The binder covers a largely hydrophobic surface on co-chaperonin GroES from an uncultured Caudovirales phage, where exposed strand edges offer backbone hydrogen bonds and acidic side chains lie nearby. It is a 68-residue minibinder that pairs its first and fourth strands with those edges. All structures and binding effects here come from computation, not measurement.

The target sequence: MTLQALQDCLIVRPSLEKHDLFVMLRQKQTGDGIVVSAGSGAEDIKVGDRVLFGDSIGQDLKWQGEDLLVMREAHILGVFSE

The starting binder, our first parent sequence: SSITLTLRFSSKPTVKIVKKSKDIIYLIISTKDQQLVIQYKKNIRVKIKLTKKKKYYTLKIKFSKKSS

This is the structural model for those sequences.
């Protein structure tokens, strides 16, 4: 059974991996993670994308033993690419 | 290797590069409502491209290690 996001929502697995090339700083840390599900209304972000979002963004969701986050595409600050 | 971070802003961001120490550099990205600070070491090459889109700005930041 898979969990499918709807509308412009994303389900994100928070990343444990640090970036080797830079570190995000500020008063509050930003979060990043891998999109594991994207609603049909999410046009710019796809499953597999690594995304950057603000600290405390997203609703906590536990699914099949994983701690995931649910957020809207508009909450995404940026996308990483190679 | 390299990594690119593509950011979106509703208003035009400003970009400032500040040397924090001998080996540490800050990339400071500001708009009227928010600020992002990215730390990187001086041996990292950073390329920045700001693009105006229809309703937003994109800021592409490519980080790569300098070749030795």
């Amino acid at each position: 059974m898979t969990l499918q996001a709807l509308q412009d929502c994303l389900i994100v697995r928070p990343s444990l991996e640090k970036h080797d090339l830079f570190v995000m700083l500020r008063q509050k840390q930003t979060g990043d993670g891998i999109v594991v599900s994207a609603g049909s209304g999410a046009e710019d972000i796809k499953v597999g994308d690594r995304v950057l979002f603000g600290d405390s963004i997203g609703q906590d969701l536990k699914w099949q033993g994983e701690d995931l986050l649910v957020m809207r595409e508009a909450h995404i600050l940026g996308v990483f690419s190679e | 290797s390299s990594i690119t971070l593509t950011l979106r802003f509703s208003s035009k961001p400003t970009v400032k590069i500040v040397k924090k120490s001998k080996d540490i550099i800050y990339l400071i990205i500001s708009t009227k409502d928010q600020q992002l600070v990215i730390q990187y070491k001086k041996n990292i090459r950073v390329k920045i491209k700001l693009t105006k889109k229809k309703k937003y700005y994109t800021l592409k930041i490519k980080f790569s290690k300098k070749s030795s």

## Step 1: Gln35

What does proline in place of the binder's Gln35 do to predicted binding? Nothing notable; it holds steady. This strand 4 glutamine only grazes the target's Arg26, and proline only grazes Lys28, so little seems to be at stake. The parent sequence stays.

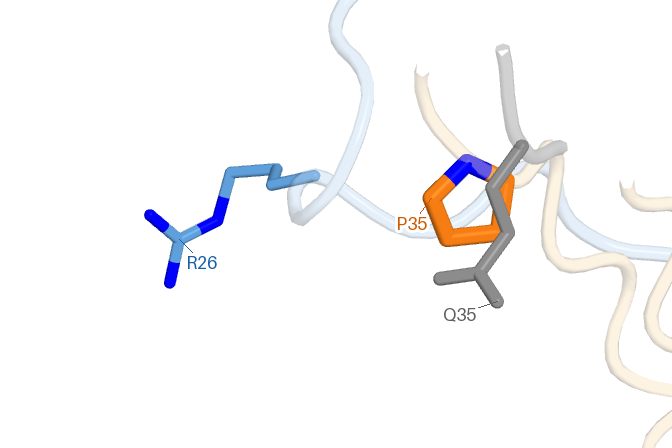
Proline in place of Gln35 near Arg26, with the old side chain gray, the new one orange and target residues blue. Dashes in these pictures mark polar contacts in a single prediction; the text counts only contacts that most of the models share.

## Step 2: Tyr26, Gln39 and Tyr40

With phenylalanine in place of Tyr26, asparagine in place of Gln39 and tryptophan in place of Tyr40, is predicted binding increased, decreased or unchanged? Essentially unchanged. Position 26 loses the target's Leu25, position 40 loses Phe22, and position 39 moves its backbone hydrogen bond from Val23 to Phe22. New contacts along strand 4 may offset the losses. None of the three is kept.

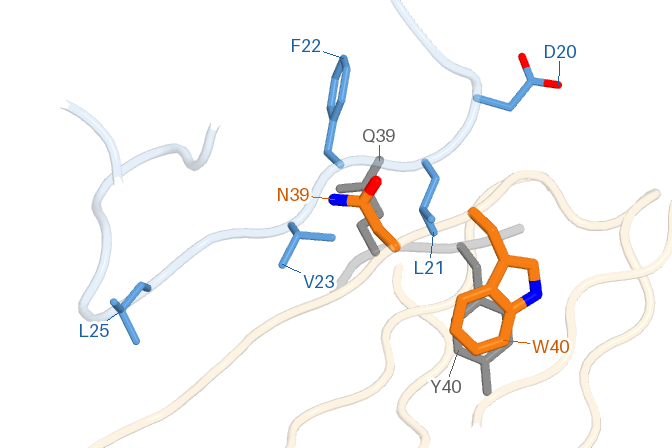
Asparagine in place of Gln39 and tryptophan in place of Tyr40, with the target's Asp20, Leu21, Phe22 and Val23.

## Step 3: Leu7, Ile38 and Phe63

Are tyrosine in place of Leu7, leucine in place of Ile38 and tryptophan in place of Phe63 likely to strengthen binding? No, they are predicted to weaken it greatly, and no reliable bound structure emerges. In the parent sequence, Ile38 and Phe63 both rest against the target's Phe22, while Leu7 brushes Leu52. The larger rings may crowd the interface, but no single substitution can be blamed.

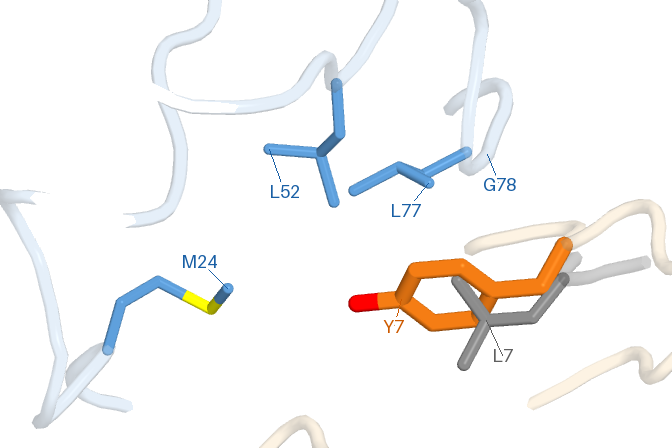
Tyrosine in place of Leu7, near the target's Met24, Leu52, Leu77 and Gly78.

## Step 4: Ile3, Leu36 and Ile38

Is the predicted effect on affinity of alanine in place of Ile3, tyrosine in place of Leu36 and proline in place of Ile38 positive, negative or null? Negative, and the binder's placement becomes uncertain. Both isoleucines had packed against the target's Phe22, while Leu36 had no lasting contact. Alanine offers less surface and proline can disrupt a strand, though these effects cannot be separated here.

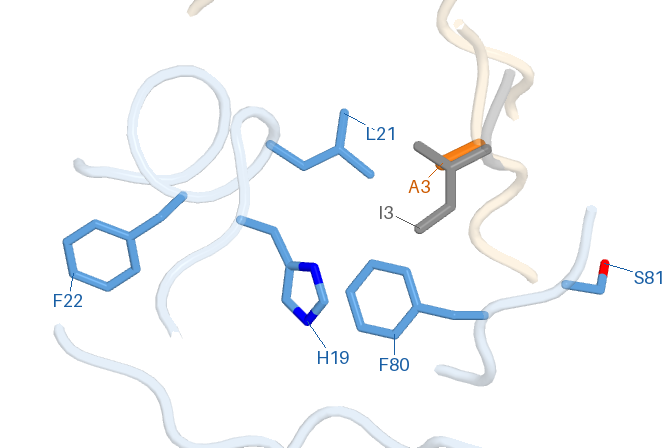
Alanine in place of Ile3, near the target's Leu21, Phe22 and Phe80.

## Step 5: Ile44

Would passing over alanine in place of Ile44 mean missing a better binder? No, it is predicted to bind about the same. The shorter side chain on strand 5 hardly reaches the target's Leu21, and the binder's Ile3 loses that contact too. Both contacts appear dispensable, and the parent sequence stays.

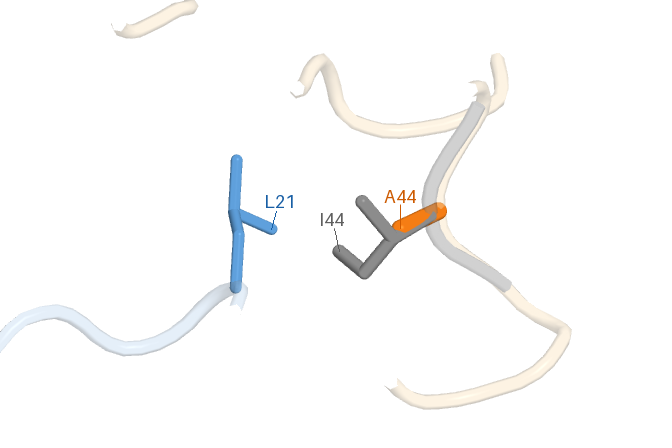
Alanine in place of Ile44, beside the target's Leu21.

## Step 6: Leu5

What does threonine in place of Leu5 do to predicted binding? It weakens it sharply. From strand 1, leucine nestles against the target's Leu52, Gly78 and Phe80, whereas the variant has no dependable docked position. Threonine is probably too short and polar for this oily patch.

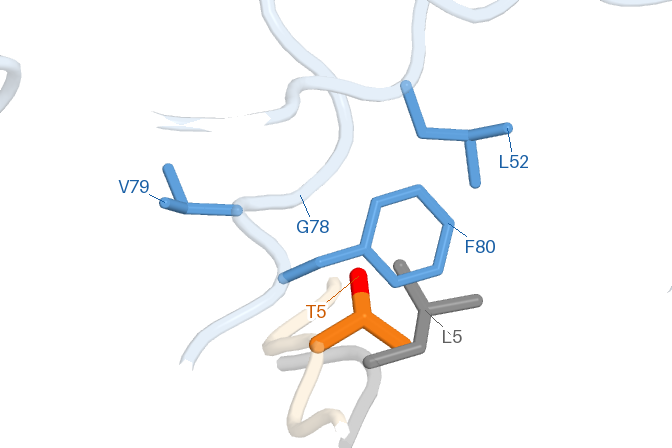
Threonine in place of Leu5, with the target's Leu52, Gly78 and Phe80.

## Step 7: Leu5

Does lysine in place of Leu5 leave predicted binding increased, decreased or unchanged? Greatly decreased, again with no trustworthy complex. Lysine has the length that threonine lacks, but burying its charge among the target's Leu52 and Phe80 would likely be costly.

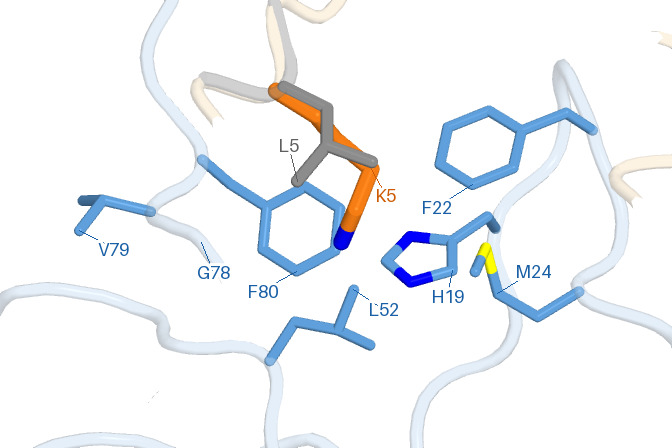
Lysine in place of Leu5, laid onto the parent's pose near the target's Leu52, Gly78 and Phe80.

## Step 8: Leu5

Is isoleucine in place of Leu5 likely to strengthen binding? No, it probably weakens it. Isoleucine keeps the target's Phe80 and picks up Phe22, but loses Leu52 and Gly78. It is as hydrophobic as leucine but branches closer to the backbone, which suggests that shape matters here too.

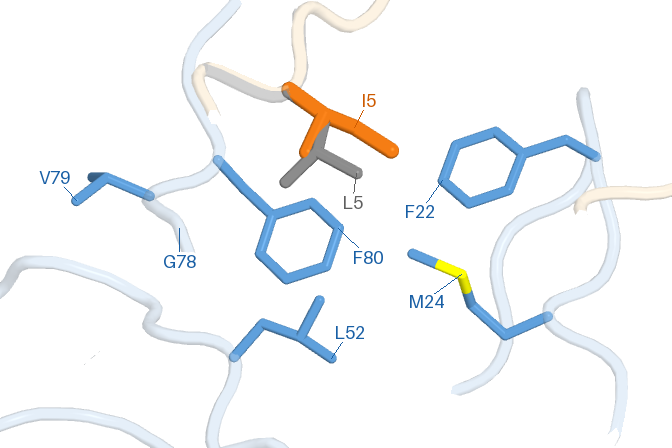
Isoleucine in place of Leu5, with the target's Phe22, Leu52, Gly78 and Phe80.

## Step 9: Leu5

Is the computed effect of glutamate in place of Leu5 on affinity positive, negative or null? Strongly negative, with no credible binding arrangement. The patch leucine occupies seems to reject either charge, presumably because it cannot replace the water a charged group gives up. Leu5 stays.

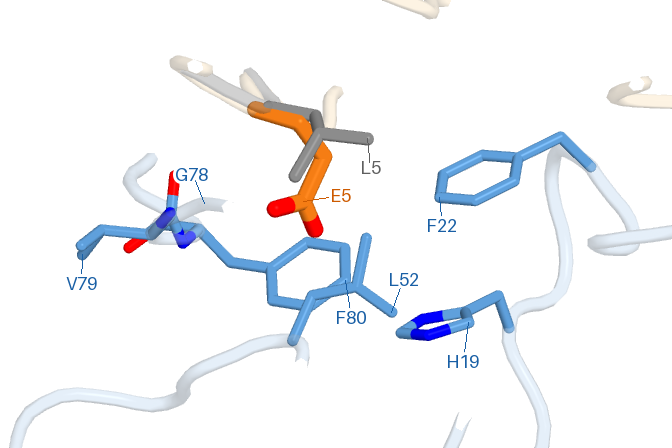
Glutamate in place of Leu5, laid onto the parent's pose near the target's Leu52, Gly78 and Phe80.

## Step 10: Ile3

Would skipping threonine in place of Ile3 mean missing a better binder? Yes, it is predicted to bind better, and it enters the parent sequence. Isoleucine touches the target's Leu21, Phe22 and Phe80, while threonine keeps only Phe22. Threonine suits strands and is more comfortable near water, but the contacts do not explain the gain.

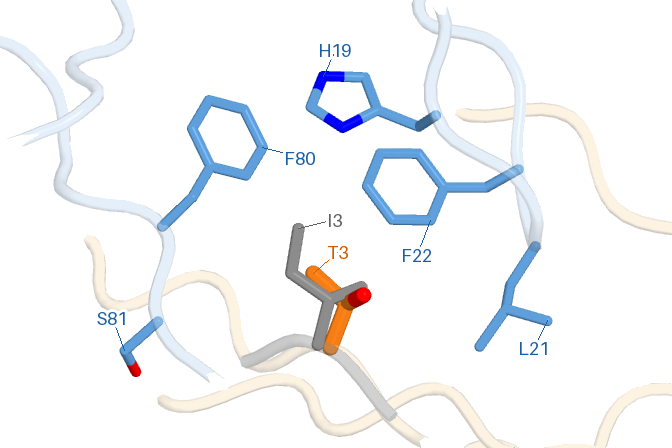
Threonine in place of Ile3, with the target's Leu21, Phe22 and Phe80.

## Step 11: Gln34, Phe63 and Lys65

What do asparagine in place of Gln34, tyrosine in place of Phe63 and arginine in place of Lys65 do to predicted binding? They strengthen it greatly, and all three join the parent sequence.

The binder shifts on the target. Loop residue 34, which had only brushed the target's Leu77, now packs against Leu25 and hydrogen bonds to Arg26. On strand 6, Tyr63 trades Phe22 for Asp20 while keeping Leu21, and Arg65 forms a salt bridge with Asp20 where lysine had leaned on Leu21. The binder's Gln35 also gains a backbone hydrogen bond to Arg26. These polar links plausibly secure both ends of the target segment, though the credit belongs to the group.

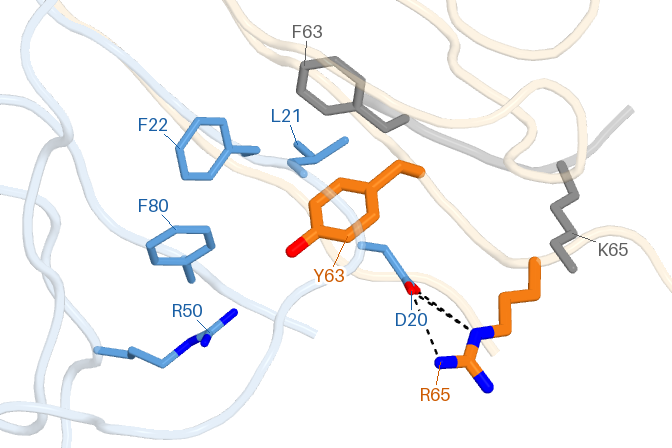
Tyrosine in place of Phe63 and arginine in place of Lys65, with the target's Asp20, Leu21 and Phe22.

## Step 12: Tyr63

With phenylalanine in place of Tyr63, is predicted binding increased, decreased or unchanged? Decreased, by a wide margin. The ring leaves the target's Asp20 for Phe22, several earlier contacts return, and the binder's Asn34 loses Leu25 and Arg26. Only a hydroxyl has gone, so that group apparently favors the shifted arrangement, perhaps by suiting the polar surroundings of Asp20. Tyr63 stays.

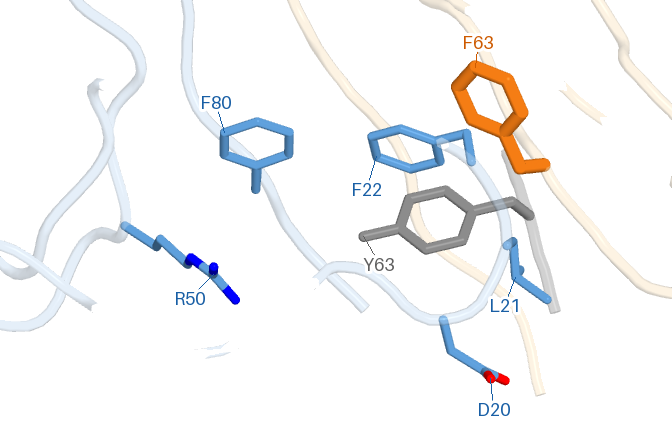
Phenylalanine in place of Tyr63, with the target's Asp20, Leu21 and Phe22.

## Step 13: Asp33, Ile61 and Tyr63

Are tryptophan in place of Asp33, tyrosine in place of Ile61 and lysine in place of Tyr63 likely to strengthen binding? No, a large loss is predicted. Tyr61 packs more closely on the target's Leu21, but position 33 loses a backbone hydrogen bond to Arg26. Lys63 gives up Leu21 and forms a salt bridge with Asp20, while the binder's Arg65 loses its own. The bridge thus merely changes hands, though any of the substitutions could contribute to the decline.

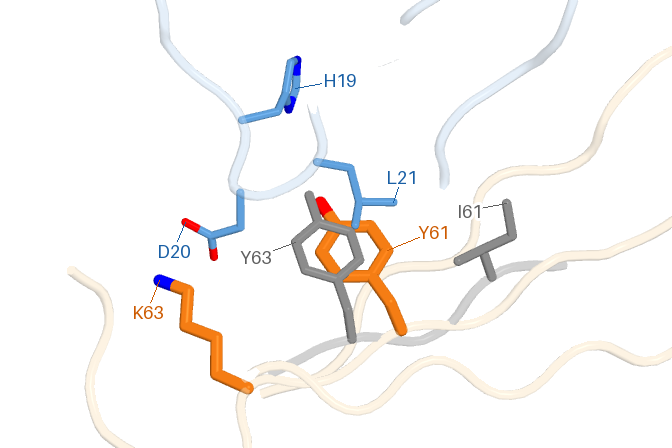
Lysine in place of Tyr63 and tyrosine in place of Ile61 near the target's Asp20 and Leu21, with the old binder laid onto the new pose.

## Step 14: Ser67

Is the predicted effect of asparagine in place of Ser67 on affinity positive, negative or null? Null. Neither residue makes lasting contact with the target from the binder's tail, and serine stays.

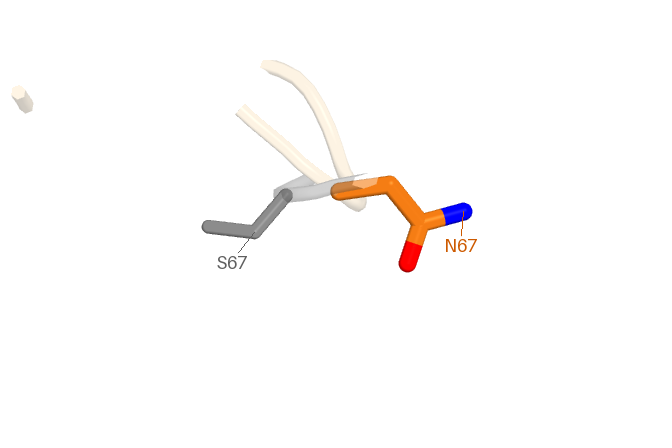
Asparagine in place of Ser67, with no target residue close enough to draw.

## Step 15: Val37

Would leaving out phenylalanine in place of Val37 mean missing a better binder? No, predicted binding is about the same. In the current pose, either residue hydrogen bonds to the target's Met24 through its backbone, so the ring seems to add nothing. Valine stays.

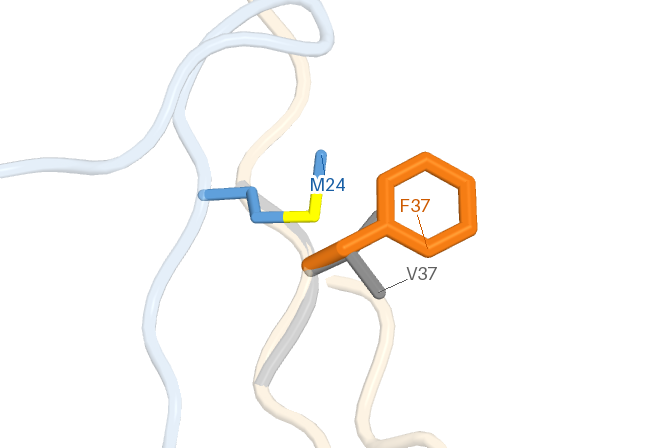
Phenylalanine in place of Val37, beside the target's Met24.

## Step 16: Gln39

What does isoleucine in place of Gln39 do to predicted binding? Very little. Both residues pack against the target's Phe22 and share a backbone hydrogen bond with it. Strand pairing probably matters more here than polarity, and glutamine stays.

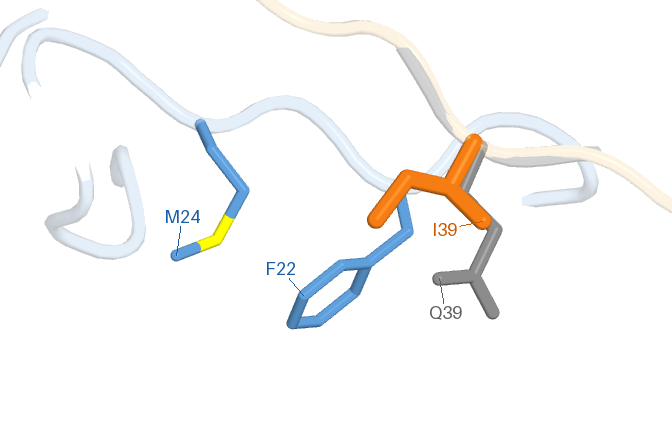
Isoleucine in place of Gln39, with the target's Phe22 and Met24.

## Step 17: Leu36

Does tyrosine in place of Leu36 leave predicted binding increased, decreased or unchanged? Increased, and it is kept. Both side chains rest on the target's Val23 and Leu25, so the contact partners alone do not explain it, though the broader ring may cover them better. The same substitution appeared in step 4, with two companions and a different parent sequence, a reminder that a group's result says little about each member.

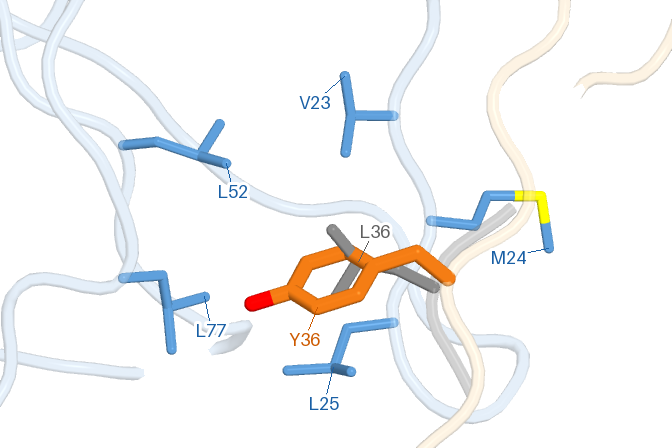
Tyrosine in place of Leu36, with the target's Val23, Met24 and Leu25.

## What this target wants

The best design carries Thr3, Asn34, Tyr36, Tyr63 and Arg65. It is predicted to bind far better than the starting binder, with a confidently modelled interface.

Its sequence: SSTTLTLRFSSKPTVKIVKKSKDIIYLIISTKDNQYVIQYKKNIRVKIKLTKKKKYYTLKIKYSRKSS

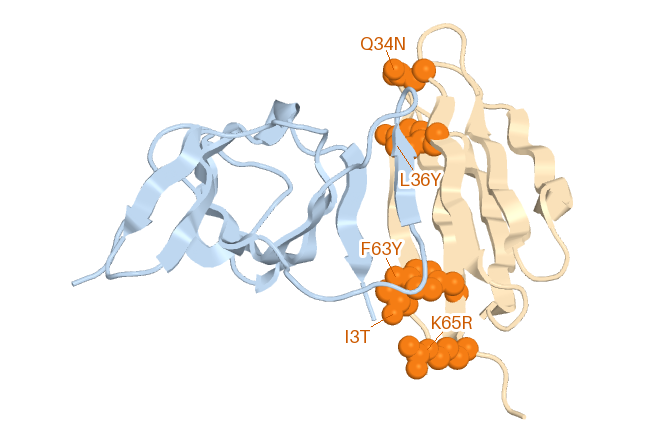
The final complex, with the target pale blue, the binder pale orange and the substituted side chains as orange spheres.

The predictions favor two paired strands. Binder residues 4 and 6 make backbone hydrogen bonds with the target's Ser81 and Val79, while residues 35, 37 and 39 pair with Arg26, Met24 and Phe22. Among side chains, they favor leucine at position 5 against Leu52, Gly78 and Phe80, and tyrosine at 36 over Val23 and Leu25. Tyrosine is also preferred at 63, beside Asp20 and Leu21.

Polar residues complete the modelled interface. The binder's Thr3 hydrogen bonds to Glu82 and Asn34 to Arg26, while Arg8 and Arg65 form salt bridges with Asp44 and Asp20. Positions 37, 39 and 67 tolerate the alternatives tried.

The predictions argue against charged, small polar or beta-branched residues at position 5, and against removing the hydroxyl of Tyr63. They also suggest caution at Ile38, which packs on the target's Leu21 and Val23, although it was only ever replaced alongside other residues.